The target is Ubiquinone-binding protein from Legionellales.

Target sequence: MPRIYKELTVSYTPTQMYELVNDIEHYPHFLPWCVSSRVIDRTPNSVSASLSFAKGGMQKSFSTKNLLVPPNTIEMTLLEGPFKHLRGIWSFHDISTGECRVVLDLEFEFANRILSTMFGPIFQTIAQAMVGSFCDHAKKVYA

Starting minibinder: SPSLEELLEKMENAEFNEELPEALDEVVEELKRRVGGEGAEEVEYMKYTLIARFAPLWAIAARQ

Predicted complex (target, then binder):
């Protein structure tokens, strides 16, 4: 099963990072192409939400089910799209005052064998490039 | 037109805030072209699932 594992250090506490990630209602303000979000249901240990994205006159919506262990862990599962499953675990660990280690553990499996053969390695390359680009950005900001 | 390899390299070198979203979109558009038909919609979903999955990174960058 294809998997992406990455760690990075950020100048936020675990609680701050958890609150940033769990603030789904604000996603349209900062996610590229995200035009709306709606929380469907929220408990202390879960949130279900709908996200809508649009570019070039095309609009797509999908739902996420997130399992929560406040303030350290958010497990995200997206249900629509080309995946049999797409599960990501973000975790936040204290390392010093005002800093935490952020861990991403992403597992994915394409629903379609043609897409799996064609896009599996490319999806992994894309995901790694996104994390790498962020790490380079963080070095410039926090250096 | 640039090859898929060239587009991926552009994405690997893209600045996170200002260049990465469009570089990703260029890769996605090339993949849509290659798969064609109904598969293109699935590839479009891939773009948005990546953005949403990496929401913590975008959240951090937005506070800069």

Every structure and outcome here was computed by a prediction model, and none was measured in an assay.

The first variant, A59R, replaced an alanine in the binder's third helix that rested against the target's Phe30. It was flagged as probably indistinguishable from the starting design, which remained the reference. Arginine kept Phe30 and reached the target's Leu20, but the binder's Ala62 lost Phe30, perhaps offsetting the gain.

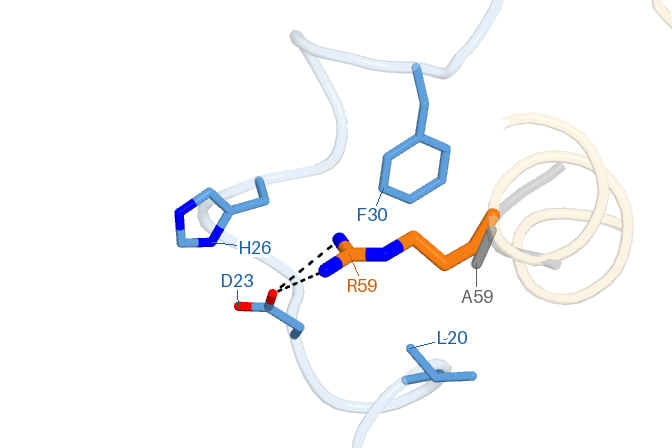
A59R beside the target's Leu20 and Phe30, with the old side chain gray, the new one orange and target residues blue. The close-ups each come from a single predicted structure, whose polar contacts are dashed; only those that persist from model to model count as bonds in the text.

Next came L31A with E44Q. The binder's Leu31, in helix two, lay against the target's Phe119 and Ile122, while Glu44, in helix three, only grazed its Met58. Relative to the reference, the pair did not alter the predicted association. Alanine just brushed Ile122 and glutamine had no lasting partner, suggesting that neither original side chain was essential.

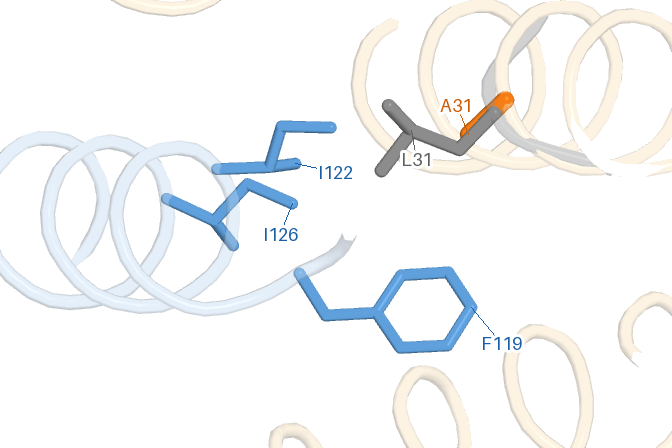
L31A with the target's Phe119, Ile122 and Ile126.

K32M and P56L were made together. Lys32, in helix two, had no consistent target contact, and Pro56, in helix three, touched the target's Val21 and Trp90. With both edits, binding was likely to be comparable. Methionine found no partner either. Leucine added the target's Met17, Leu20 and Val102, but contacts slipped elsewhere, and the reference stayed.

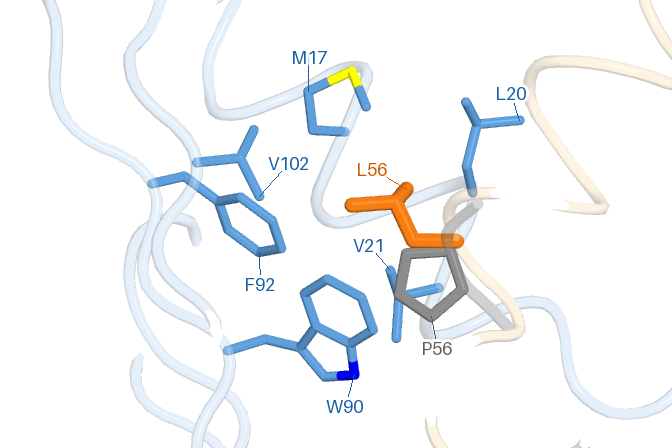
P56L among the target's Met17, Leu20, Val21, Trp90 and Val102.

A55S put a hydroxyl on a third-helix alanine that sat against the target's Tyr27 and Leu31. Predicted binding held steady. Serine kept both neighbors and formed a hydrogen bond to Tyr27, which may only have repaid the cost of taking the hydroxyl out of water.

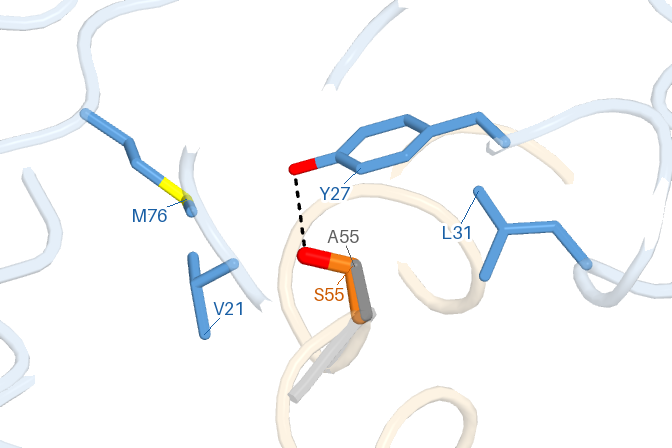
A55S next to the target's Tyr27 and Leu31.

E42S shortened a glutamate early in helix three that leaned on the target's Pro82 and Leu115. Following this edit, the target was expected to be bound as well as by the reference. Serine hardly reached either residue, so those contacts apparently mattered little in this design.

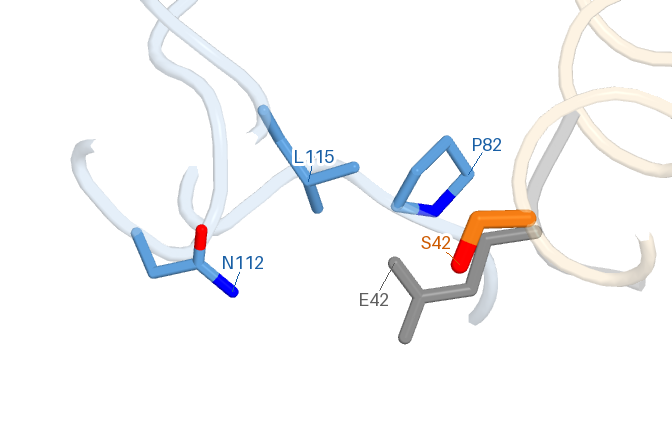
E42S near the target's Pro82, Asn112 and Leu115.

L24F enlarged a second-helix leucine that only skimmed the target's Trp33, Ile126 and Met130. After the edit, the binder was predicted to hold the target more tightly, and this variant became the reference. Phenylalanine settled against all three residues. Its ring probably filled a hydrophobic gap that leucine had left open, outweighing some contacts lost elsewhere.

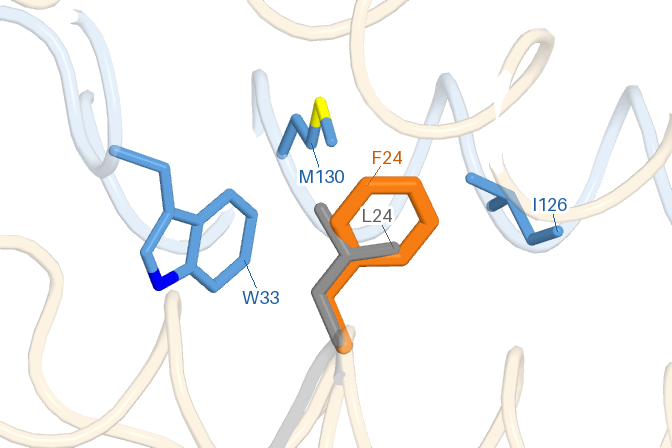
L24F with the target's Trp33, Ile126 and Met130.

Q64H changed the binder's last residue, which hydrogen-bonded to the target's His137 and touched Val141. The model flagged it as probably no different from the reference. Histidine kept Val141 and made its hydrogen bond to Tyr142 instead, apparently an even trade.

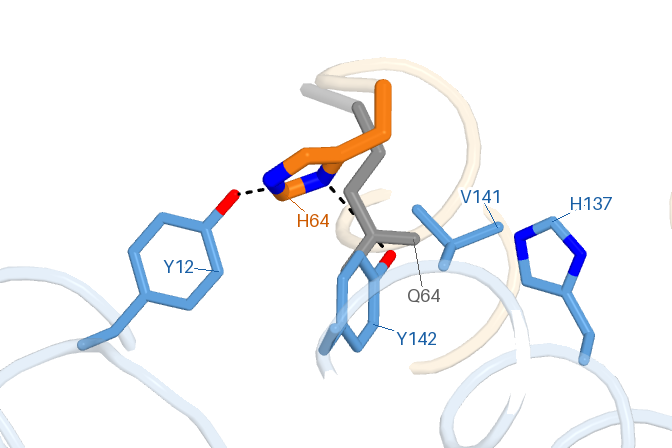
Q64H beside the target's His137, Val141 and Tyr142.

A62E placed a charge near the end of helix three, where alanine touched the target's Phe30. The modelled association was unchanged relative to the reference. Glutamate still met the ring, plausibly through its carbon stem, leaving the charge free to face water.

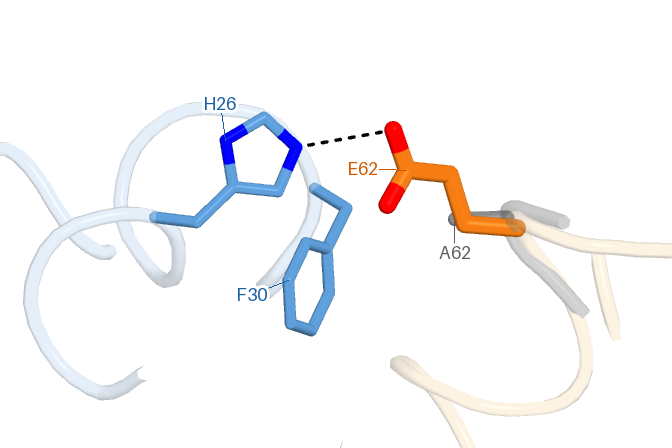
A62E near the target's His26 and Phe30.

The next variant combined P21A and L57F. The binder's Pro21, in helix two, lay on the target's Pro32 and Trp33, and Leu57, in helix three, sat among its Leu8, Trp90, Val131 and Phe134. With these edits, binding was likely to be better, and both were carried into the reference. Alanine preserved proline's contacts, while phenylalanine kept leucine's and added the target's Leu104. A fuller hydrophobic pocket is a plausible reason, though neither edit was tested alone.

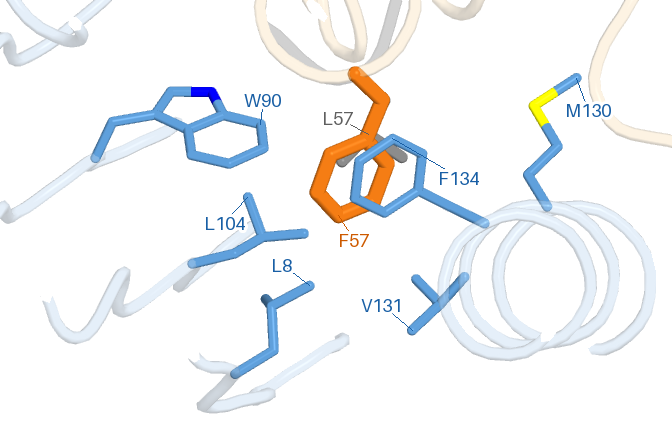
L57F among the target's Leu8, Trp90, Leu104, Val131 and Phe134.

L4Y swapped a first-helix leucine that touched the target's Ile122. Predicted binding was lower, and the reference stood. Tyrosine still met Ile122, but the binder's Leu31 lost the target's Phe123. The larger ring may have nudged neighboring helices out of place.

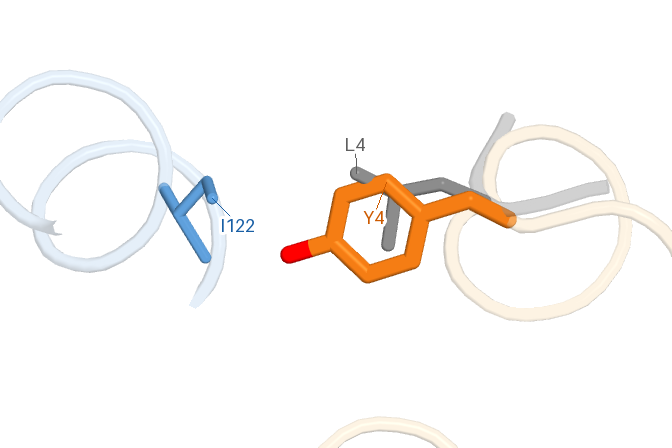
L4Y beside the target's Ile122.

F57I replaced the binder's phenylalanine in the pocket lined by the target's Leu8, Trp90, Leu104, Val131 and Phe134. The target was then expected to be bound worse than by the reference, and the edit was dropped. Isoleucine touched only Met130 and Phe134. Branched close to the backbone, it apparently lacked the reach that let both leucine and phenylalanine meet Leu8 and Trp90.

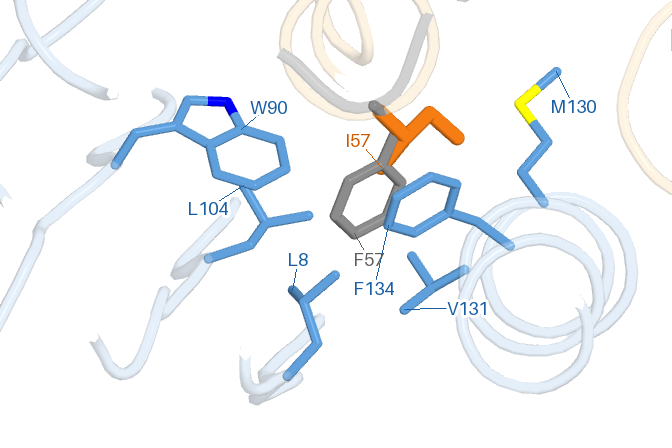
F57I with the target's Leu8, Trp90, Leu104, Met130, Val131 and Phe134.

E42A returned to the binder's Glu42, which in this reference touched the target's Pro82 and Leu115 and hydrogen-bonded to Asn112. The binder's predicted hold became looser, so glutamate stayed. Alanine retained only Pro82. Since serine had been tolerated, a polar group may matter more than length here, although the two edits were made in different references.

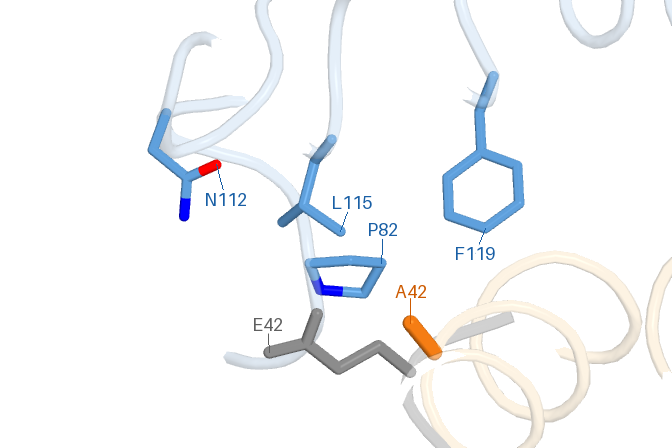
E42A near the target's Pro82, Asn112 and Leu115.

R53S trimmed a third-helix arginine that lay along the target's Met76, Leu86 and Leu106 and made a backbone hydrogen bond to Trp90. It came out as probably indistinguishable from the reference. Serine kept Leu106 and the backbone bond, which needs no particular side chain and may have been the more useful interaction.

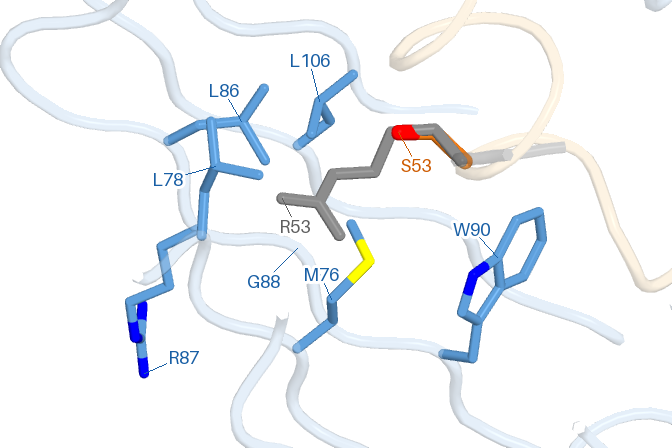
R53S with the target's Met76, Leu86, Trp90 and Leu106.

L8R introduced a charge in the binder's first helix, where leucine rested on the target's Thr125. Relative to the reference, it weakened the predicted association and was discarded. Arginine still touched Thr125, so the contacts offer little explanation. Leucine may have helped hold the binder's own helices together.

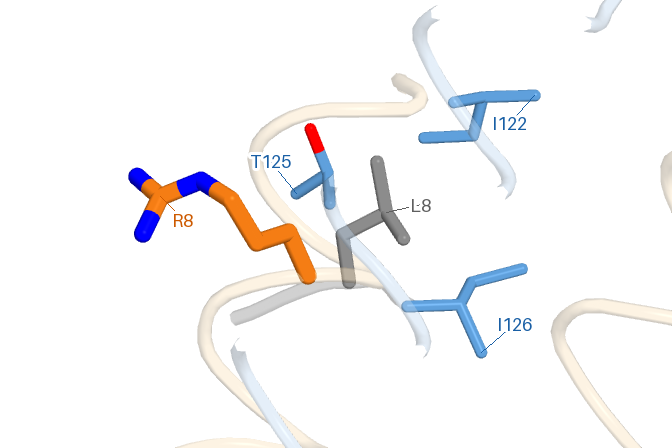
L8R near the target's Ile122, Thr125 and Ile126.

W58I and R63M both altered helix three. Trp58 lay against the target's Phe30, Leu31 and Pro32, and Arg63 against its Leu20. With this pair, binding was likely to be far poorer, and neither edit was kept. Isoleucine retained tryptophan's partners and methionine added the target's Tyr12, while the binder's Tyr48 lost a hydrogen bond to the target's Lys55 backbone. Losing the broad indole surface could explain the drop, but the edits were never separated.

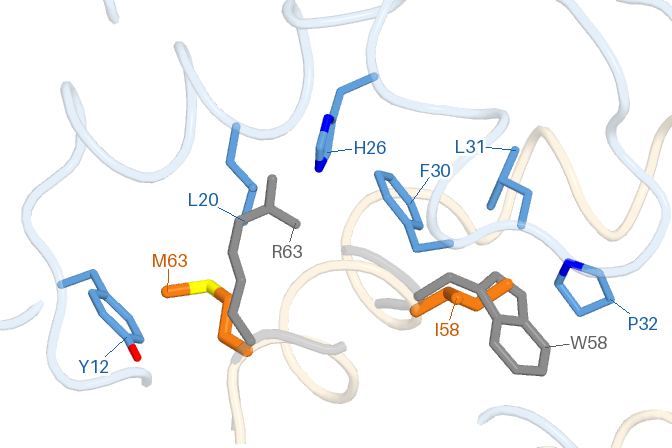
W58I and R63M with the target's Tyr12, Leu20, Phe30, Leu31 and Pro32.

I60L moved the branch point of a third-helix side chain nestled among the target's Tyr12, Met17 and Phe134. Predicted binding was higher, and the variant became the reference. Leucine touched the same residues, so its contacts alone do not explain the gain. It may fit the pocket more comfortably, and it generally suits a helix better than isoleucine does.

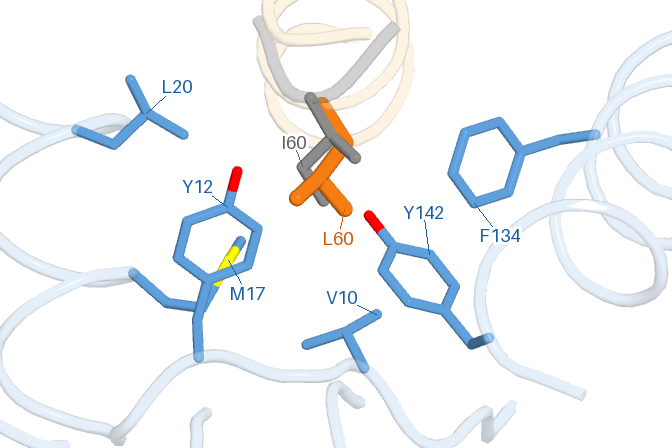
I60L among the target's Tyr12, Met17 and Phe134.

E15L replaced a glutamate in the loop after helix one that formed a salt bridge with the target's Lys140. Following the edit, the target was expected to be bound less well, and the reference was retained. Leucine only brushed Ser133 and Lys140. It probably gave up a useful charge pair without finding a hydrophobic surface in return.

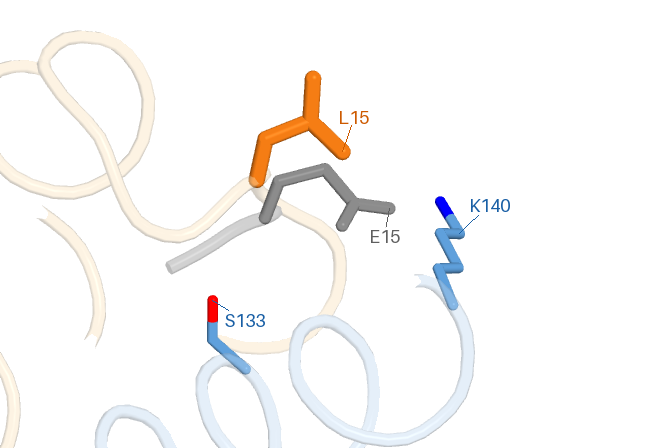
E15L beside the target's Ser133 and Lys140.

Q64D changed the binder's terminal glutamine, which by then rested against the target's His137 and Val141. Afterward, the binder was predicted to hold on about as tightly as the reference, which stayed. Aspartate formed hydrogen bonds to the target's Tyr12, His137 and Tyr142. As with histidine, the new bonds brought no clear benefit, perhaps because a mobile chain end interacts just as readily with water.

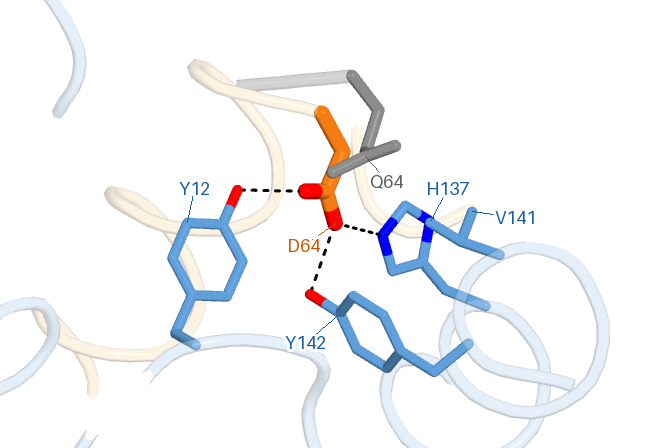
Q64D with the target's Tyr12, His137, Val141 and Tyr142.

The best design overall carried P21A, L24F, L57F and I60L. It was predicted to bind far better than the starting design, with a confidently modelled interface.

Final sequence: SPSLEELLEKMENAEFNEELAEAFDEVVEELKRRVGGEGAEEVEYMKYTLIARFAPFWALAARQ

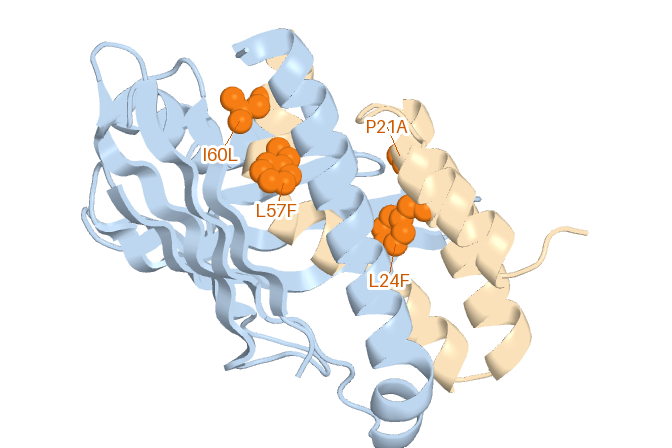
The whole final complex, with the target pale blue, the binder pale orange and side chains that differ from the start shown as orange spheres.

The predictions favor a binder that lays its third helix along this target's hydrophobic surface and fills the pockets with well-shaped side chains. Binder position 57 suits phenylalanine, which reaches the target's Leu8, Leu104, Val131 and Phe134, and position 60 prefers leucine against its Tyr12, Met17 and Phe134. Isoleucine fared worse at both. From helix two, position 24 favors an aromatic ring against the target's Trp33, Ile126 and Met130. The binder's Tyr45, Met46, Tyr48, Leu50, Ile51 and Phe54 also make up much of the modelled interface, though they were never varied.

Around that core, the predictions favor glutamate at binder position 15, paired with the target's Lys140, and a polar residue at 42, near its Asn112. They argue against tyrosine at binder position 4, arginine at 8, and replacing Trp58 and Arg63 together with isoleucine and methionine. Positions 53, 55, 59, 62 and 64 tolerated the edits tried, but extra hydrogen bonds at 55 and 64 earned no clear predicted gain. The computed improvements all came from variants that adjusted hydrophobic side chains.